The target was the YcfA-like protein from the Terrabacteria group.

Target sequence: MPSKEVKELVKKLESQGFTCETTRKNHIKVRANGKLITTLPATPSDYRALKNAIRLLAKAGFKN

Starting nanobody (VHH), numbered sequentially along the chain: QVQLQESGGGLVQAGGSLRLSCAASGRTISTYFMGWYRQAPGKEREFVATISTEGYTNYADSVKGRFTISRDNAKNTVYLQMNSLKPEDTAVYYCAAKELGSLVYYGYGGGPFDYWGQGTQVTVSS

Predicted starting complex, target first:
């Protein structure tokens, strides 16, 4: 199951209009206007990938 | 549990307008991320529009400028105003709802939403 940090991040994304879709491989696809922006890891073992994903989301207008 | 029922579909000439409604029951939609998807015969269900709990909207490129999604939390209803309709907009339109922060994997390619309506047919004649 995803970490509490990832769940809270998803709540923030969705409140700001991003769509978040959990995949079979336990990743989370994040889209704006139907366009894929990035994929989040659901577990904390991928913290470098998570930081990179948040940077890409910020470029797309996300306010963390 | 939230239940969604679409209405307002029908036959319309190209260039015309329709307003779809999605009435929700069981729970208020104030904490739900809401959307509209559509499926044409022989095609996969595709994204049309979404509206966040805070009112942020997103649209597919194919409908941008022609369609407007809105919500009325007091009436527990979401709308899709469709203007300048084209024959390629012909599809069954589905309302969808996702509880904020839900990470449920559904397996089928219906997008990220937890609940779906039964659909309303929109047919645009040339």
């Amino acid at each position: 199951m995803p970490s509490k940090e990832v769940k809270e991040l998803v709540k923030k994304l969705e409140s700001q209009g991003f769509t978040c879709e959990t995949t079979r491989k336990n990743h989370i696809k994040v889209r704006a206007n139907g366009k894929l922006i990035t994929t989040l890891p659901a577990t904390p073992s991928d913290y470098r990938a998570l930081k990179n994903a948040i940077r890409l989301l910020a470029k797309a207008g996300f306010k963390n | 549990q939230v239940q969604l029922q679409e209405s307002g579909g029908g036959l319309v000439q190209a260039g015309g307008s329709l307003r779809l409604s999605c009435a929700a029951s069981g729970r208020t939609i104030s904490t739900y991320f809401m959307g509209w998807y559509r499926q044409a015969p022989g095609k996969e269900r595709e994204f049309v529009a979404t509206i966040s709990t805070e009112g942020y909207t997103n649209y597919a490129d194919s409908v941008k400028g022609r369609f407007t999604i809105s919500r009325d939390n007091a009436k527990n209803t979401v709308y899709l105003q469709m203007n300048s309709l084209k024959p390629e907009d012909t599809a069954v339109y589905y309302c969808a709802a996702k509880e904020l922060g839900s990470l449920v994997y559904y397996g089928y390619g219906g997008g990220p939403f937890d609940y779906w309506g039964q659909g309303t047919q929109v047919t645009v004649s040339s």

Nothing here was measured; all structures and binding effects were computational predictions.

Judged against the starting design, aspartate in place of Ser102 conferred diminished predicted binding. The serine, in the binder's CDR3, had only grazed target Lys7 and Glu14. The mutant could not be placed on the target with confidence, so its contacts offered no explanation, although repulsion from Glu14 was a possibility. The starting design remained the running best.

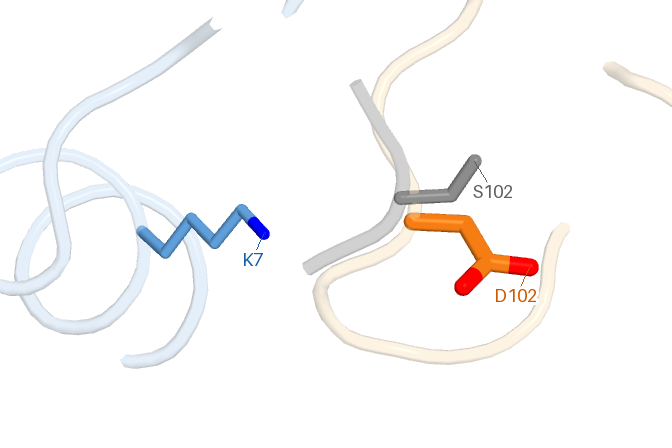
Aspartate (orange) in place of binder Ser102 (gray), with target Lys7 (blue). These views use one predicted model apiece and draw its polar contacts as dashes; the text goes by what most predictions agree on, which may be fewer bonds.

With glycine in place of Tyr105 in CDR3, predicted binding was about unchanged. The tyrosine had lain against target Thr22, Thr23 and Arg24, whereas glycine only brushed Thr22. Contacts shifted elsewhere, including a new hydrogen bond from binder Lys98 to the backbone of target Cys20. Either the ring contributed little or such shifts made up for its loss. Tyr105 was retained.

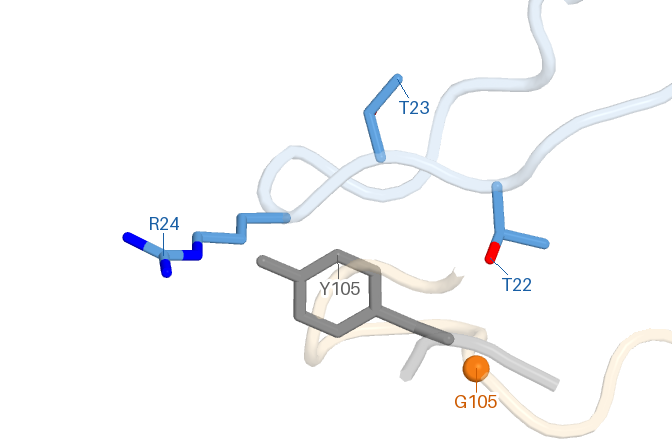
Glycine in place of binder Tyr105, with target Thr22, Thr23 and Arg24.

Isoleucine in place of Phe33, in CDR1, yielded a tighter predicted binder. Phenylalanine had covered target Glu14, Gly17, Phe18 and Thr19; isoleucine met only Glu14, while binder Leu100 gained packing against target Ser15. The smaller, branched side chain may have let the binder settle more comfortably against the end of the target helix. This mutant became the running best.

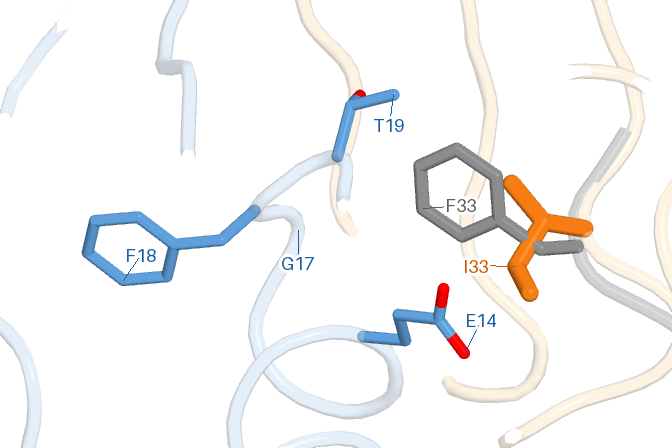
Isoleucine in place of binder Phe33, with target Glu14, Gly17, Phe18 and Thr19.

The mutant with valine in place of Ile33, modelled in complex with the target, seemed no different as a binder. Valine rested on target Glu14 as isoleucine had, and binder Lys98 regained packing against that glutamate. Both side chains are hydrophobic and beta-branched, and isoleucine's extra carbon apparently added little. The running best kept Ile33.

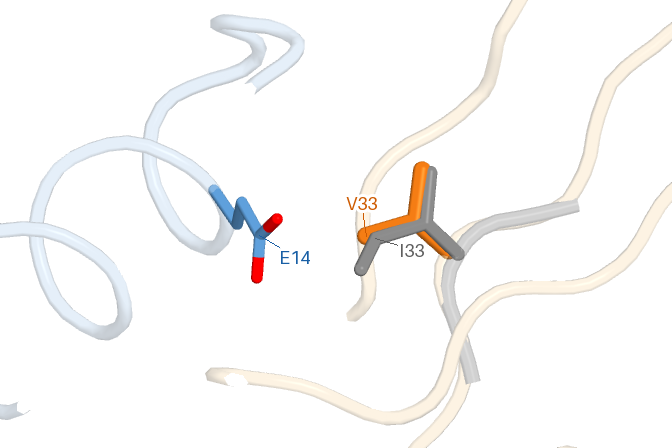
Valine in place of binder Ile33, with target Glu14.

Judged against the running best, phenylalanine in place of Leu100 conferred greatly improved predicted binding. This CDR3 position faced the same target helix residues before and after: Lys11, Glu14 and Ser15. The broad ring probably covered their aliphatic portions more fully than leucine could. Binder Tyr56 also gained contact with target Gly17, while binder Ser52 lost its hydrogen bond to the target's Ser15 backbone. Phe100 was carried forward with Ile33.

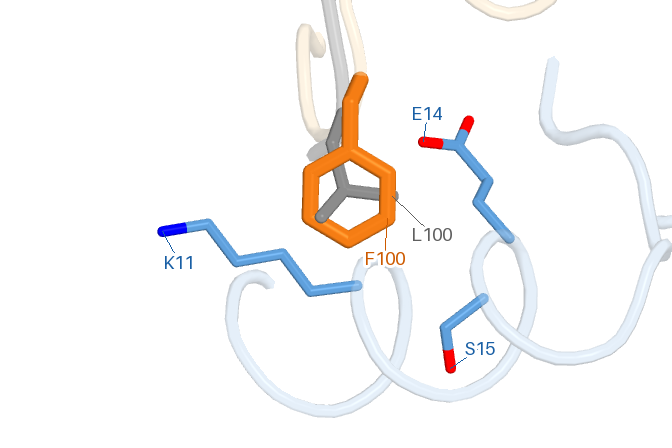
Phenylalanine in place of binder Leu100, with target Lys11, Glu14 and Ser15.

For lysine in place of Gly111 in CDR3, the prediction was weakened binding. Glycine had scarcely reached target Glu21. Lysine hydrogen-bonded to it, but through the binder's backbone, with no salt bridge, and neighbouring binder Pro112 came away from target Thr19. Adding a side chain may have disturbed a loop shape that glycine allowed. The mutation was dropped.

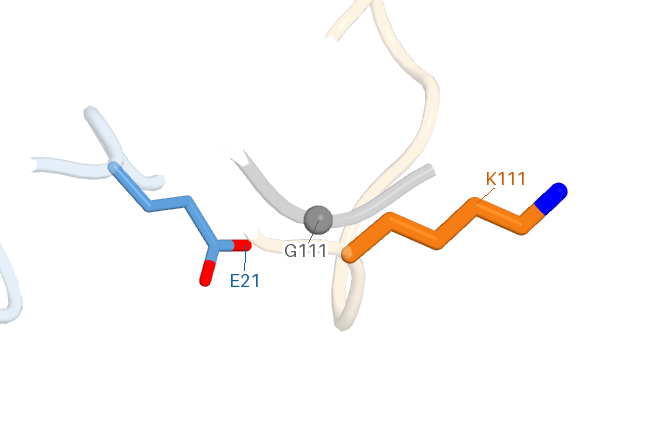
Lysine in place of binder Gly111, with target Glu21.

Tyrosine in place of Pro112, also in CDR3, yielded a looser predicted binder. Proline had sat against Thr19 and Glu21 on a target strand. Tyrosine preserved those contacts, extended to target Cys20 and hydrogen-bonded to target Glu14, so the contacts alone did not explain the decline. Proline's restraint on the loop backbone may have been worth more than the added interactions. Pro112 stayed.

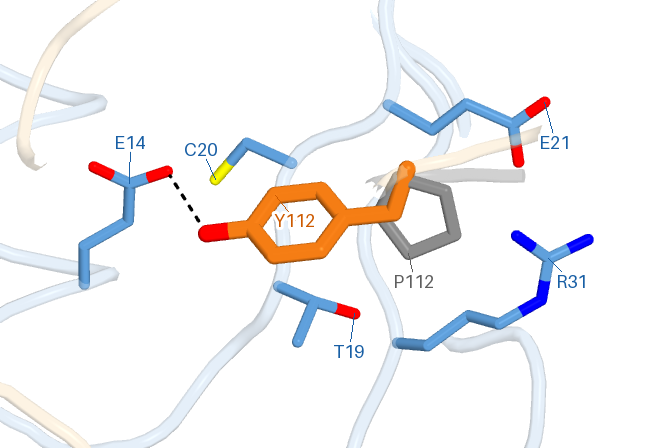
Tyrosine in place of binder Pro112, with target Glu14, Thr19, Cys20, Glu21 and Arg31.

The mutant combining phenylalanine in place of Ile33 with proline in place of Tyr105 appeared, as modelled, a far weaker binder. Phenylalanine spread over target Glu14, Gly17 and Thr19, while proline gave up the tyrosine's packing and only skimmed target Thr22. Binder Leu103 now packed against Thr22 but lost its backbone hydrogen bond to it, along with contact with target Lys7. Phe33 had already compared poorly with isoleucine, and proline may have distorted CDR3, but their shares of the loss could not be separated. Neither was kept.

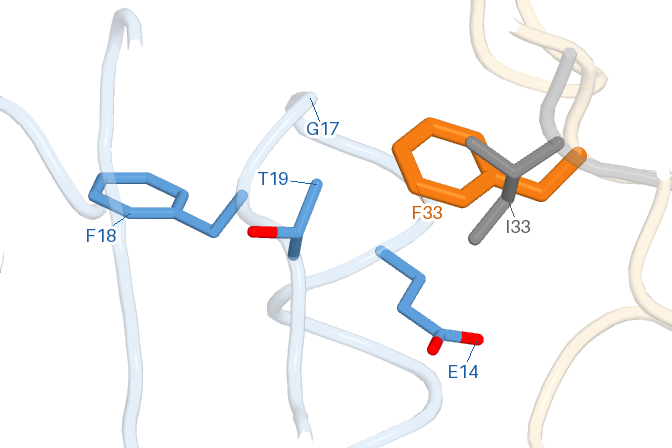
Phenylalanine in place of binder Ile33, with target Glu14, Gly17, Phe18 and Thr19.

Compared with the running best, proline in place of Phe100 conferred sharply diminished predicted binding. The aromatic ring's packing across target Lys11, Glu14 and Ser15 dwindled to glancing contact with Lys11 and Glu14. Proline was probably too short to cover this face of the helix, and it may also have constrained the loop unfavorably. Phe100 was retained.

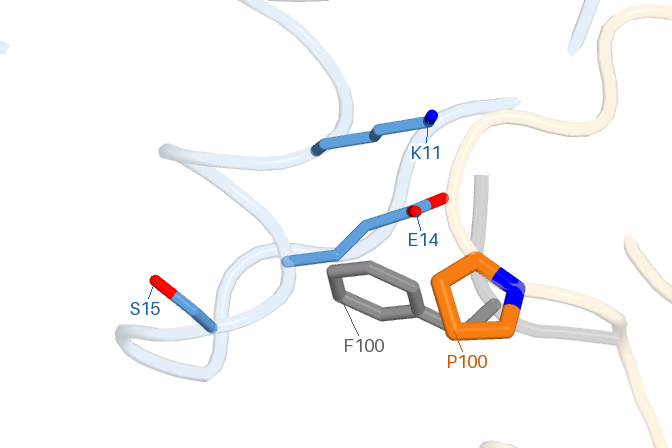
Proline in place of binder Phe100, with target Lys11, Glu14 and Ser15.

With glutamate in place of Tyr105, computed binding was weakened relative to the running best. Packing along target Thr22, Thr23 and Arg24 gave way to a faint contact with target Met1, and the backbone hydrogen bond from binder Leu103 to Thr22 disappeared. Because glycine had been tolerated here, removing the ring was an unlikely explanation by itself. More plausibly, the charged side chain unsettled the adjoining loop. The mutation was discarded.

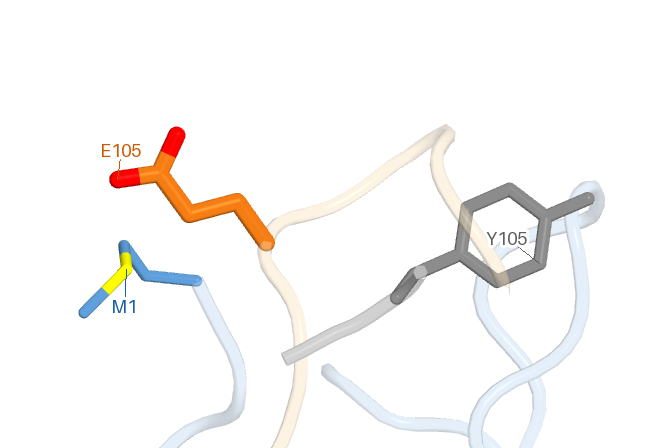
Glutamate in place of binder Tyr105, with target Met1 and the earlier binder superimposed on the new pose.

Asparagine in place of Lys98, near the start of CDR3, yielded a much looser predicted binder. Lysine had formed a salt bridge with target Glu14, whereas the shorter, neutral asparagine found no lasting partner on the target. Binder Leu103 also lost contact with target Lys7, and binder Tyr105 with target Thr22. The charge pair therefore seemed to help anchor the whole loop, and Lys98 stayed.

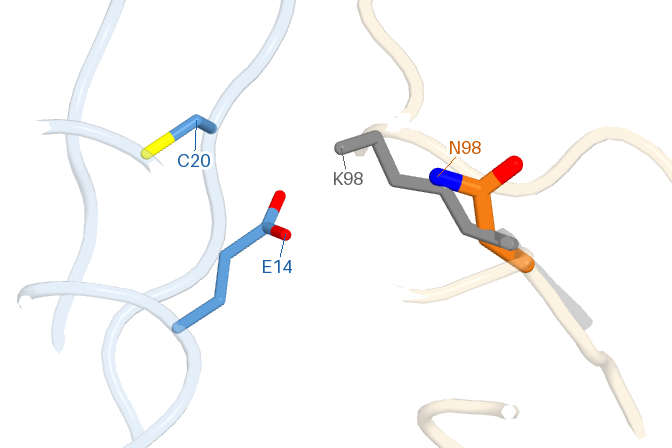
Asparagine in place of binder Lys98, with target Glu14 and Cys20.

Modelled with the target, the mutant carrying leucine in place of Pro112 seemed a far weaker binder. Leucine held on to target Glu21 but not to target Thr19, which binder Thr50 now contacted. Hydrophobicity was apparently no substitute for proline's compact ring and restricted backbone, in keeping with the tyrosine result. The running best was unchanged.

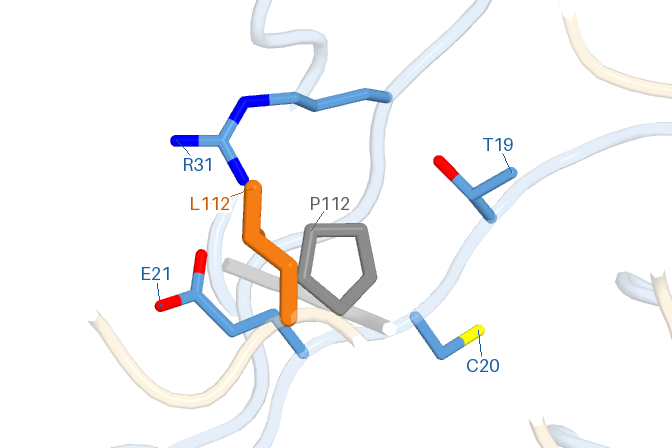
Leucine in place of binder Pro112, with target Thr19, Cys20, Glu21 and Arg31.

Judged against the running best, glutamine in place of Ser52 in CDR2 conferred diminished predicted binding. Serine had been in only light contact with target Glu14, Ser15 and Gly17. Glutamine pressed against Gly17 and hydrogen-bonded to the backbone of target Phe18, but the salt bridge between binder framework Asp61 and target Lys35 was lost. The longer side chain may have nudged the binder out of position. Ser52 was kept.

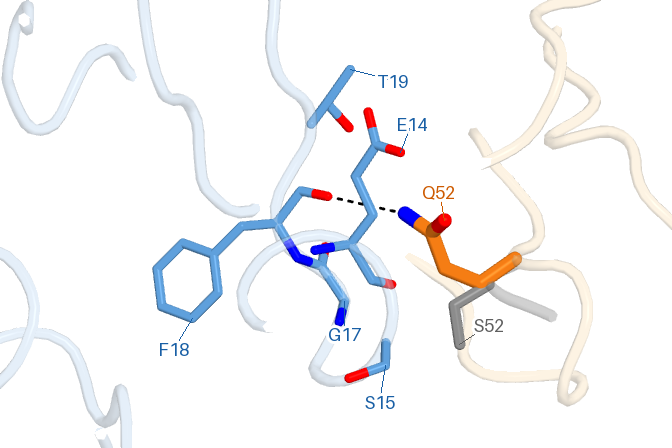
Glutamine in place of binder Ser52, with target Glu14, Ser15, Gly17, Phe18 and Thr19.

For histidine in place of Tyr56 in CDR2, together with leucine in place of Phe100, the prediction was weakened binding. Histidine retained the tyrosine's contact with target Gln16, lost target Gly17 and hydrogen-bonded to the backbone of target Ser15, as did binder Ser52. Leucine packed only against target Glu14, giving up Lys11 and Ser15. The earlier comparison at position 100 pointed to the missing phenyl ring as the likely cost, while histidine's own effect remained unresolved. Neither mutation was adopted.

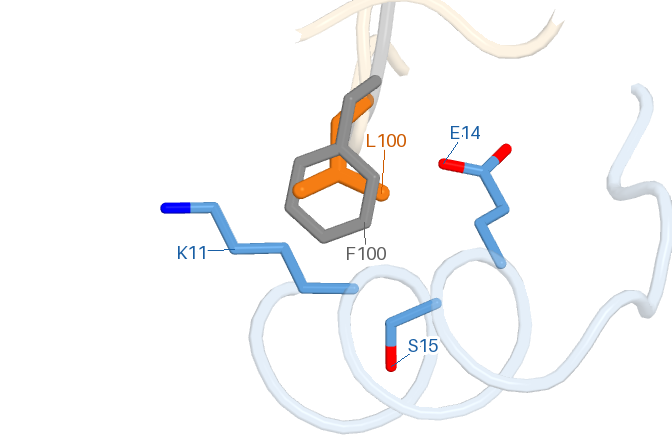
Leucine in place of binder Phe100, with target Lys11, Glu14 and Ser15.

Asparagine in place of Pro112 yielded a binder expected to be much looser. It packed against target Glu21 and Thr22 and hydrogen-bonded to both the backbone and side chain of Thr22, but proline's contact with target Thr19 was gone. Aromatic, aliphatic and polar replacements had now all fared worse, strengthening the inference that proline held CDR3 in a useful shape. Pro112 again stayed.

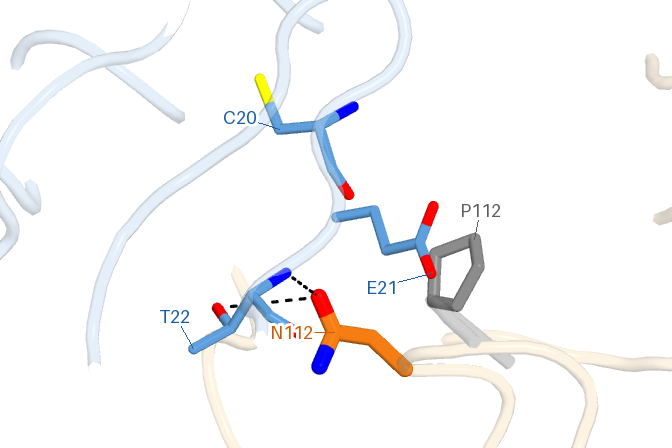
Asparagine in place of binder Pro112, with target Cys20, Glu21 and Thr22 and the earlier binder superimposed on the new pose.

The mutant with lysine in place of Thr50 in CDR2 looked, in the modelled complex, a far weaker binder. Threonine had just grazed target Thr19. Lysine hydrogen-bonded to that residue and to the backbones of target Gly17 and Phe18. However, binder Asn58 lost its hydrogen bond to Gly17 and its packing against target Asn33, and binder Tyr59 lost its backbone bond to Asn33. The long, charged side chain seemed to have displaced a more valuable arrangement, and it was not kept.

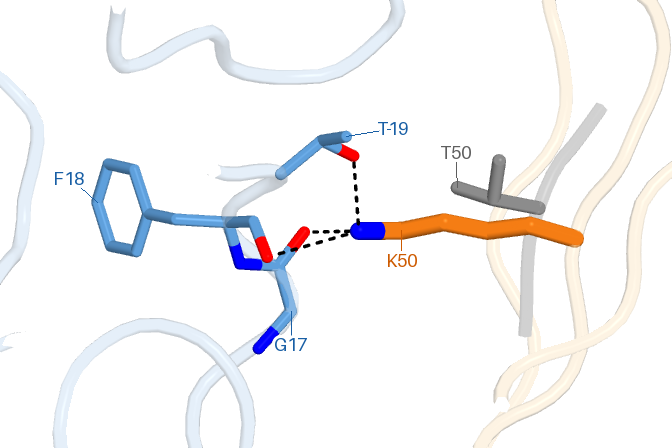
Lysine in place of binder Thr50, with target Gly17, Phe18 and Thr19.

Set against the running best, phenylalanine in place of Tyr59 conferred essentially no change in predicted binding. This CDR2 residue hydrogen-bonded to target Asn33 through its own backbone in both designs, which probably explained why the side-chain hydroxyl was dispensable. The running best kept Tyr59.

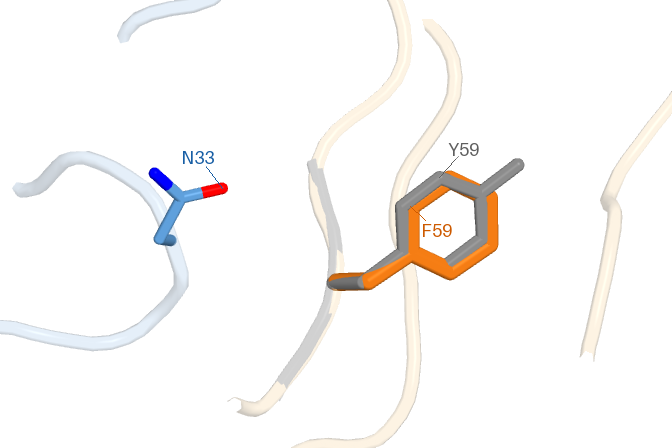
Phenylalanine in place of binder Tyr59, with target Asn33.

With serine in place of Thr50 and histidine in place of Asp114, predicted binding was improved relative to the running best. Serine gave up threonine's marginal contact with target Thr19, and position 114, in CDR3, had no persistent target contact before or after. Elsewhere, the backbone of binder Gly111 gained a hydrogen bond to target Glu21. The benefit may have been indirect, through extra room at position 50 or altered charge in CDR3, but neither mutation could be credited alone. Both were carried forward.

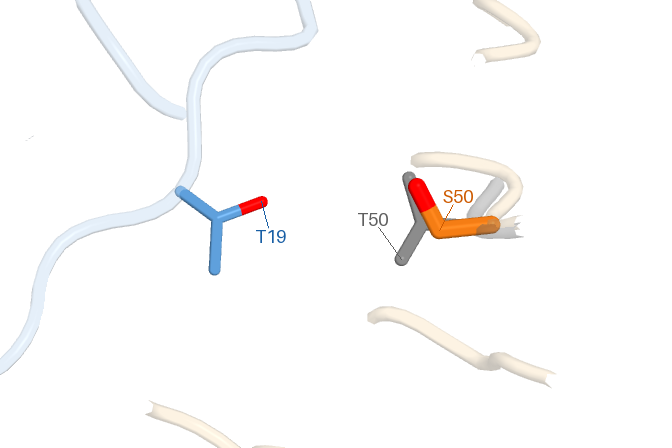
Serine in place of binder Thr50, with target Thr19.

That mutant was the best design overall, with isoleucine in place of Phe33, serine in place of Thr50, phenylalanine in place of Leu100 and histidine in place of Asp114. It was predicted to bind far better than the starting nanobody, and its interface was modelled with confidence.

Final sequence: QVQLQESGGGLVQAGGSLRLSCAASGRTISTYIMGWYRQAPGKEREFVASISTEGYTNYADSVKGRFTISRDNAKNTVYLQMNSLKPEDTAVYYCAAKEFGSLVYYGYGGGPFHYWGQGTQVTVSS

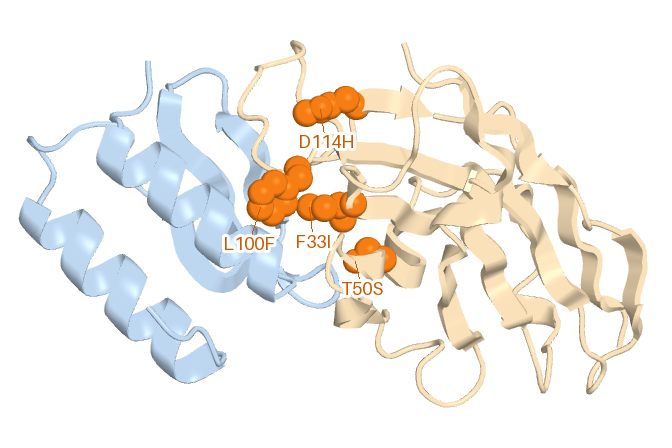
The final complex, with the target in pale blue, the binder in pale orange and side chains that differ from the start as orange spheres.

The predictions favored a binder that gripped the target helix around Glu14, with lysine at binder position 98 for the salt bridge, phenylalanine at 100 to cover target Lys11, Glu14 and Ser15, and a compact isoleucine or valine at 33. Along the target strand bearing Thr19 and Glu21, they favored binder Gly111 and Pro112, probably for loop shape. Binder positions 50 and 52 were best kept small, with Ser50 supported only in combination with His114. Binder Leu103, against target Pro2, Lys7, Val10 and Ile28, also carried the modelled interface, as did binder Phe47, Asn58 and Asp61 around target Asn33 to Lys35, though none of these was varied. The binder's Tyr59 hydroxyl and Tyr105 ring appeared dispensable.

The predictions disfavored acidic residues at binder positions 102 and 105, long side chains at 50 and 52, and the replacements tried for Lys98, Phe100, Gly111 and Pro112. New hydrogen bonds often accompanied weaker predicted binding, so the favored approach was to improve the fit against the target helix while preserving the existing CDR2 and CDR3 contacts.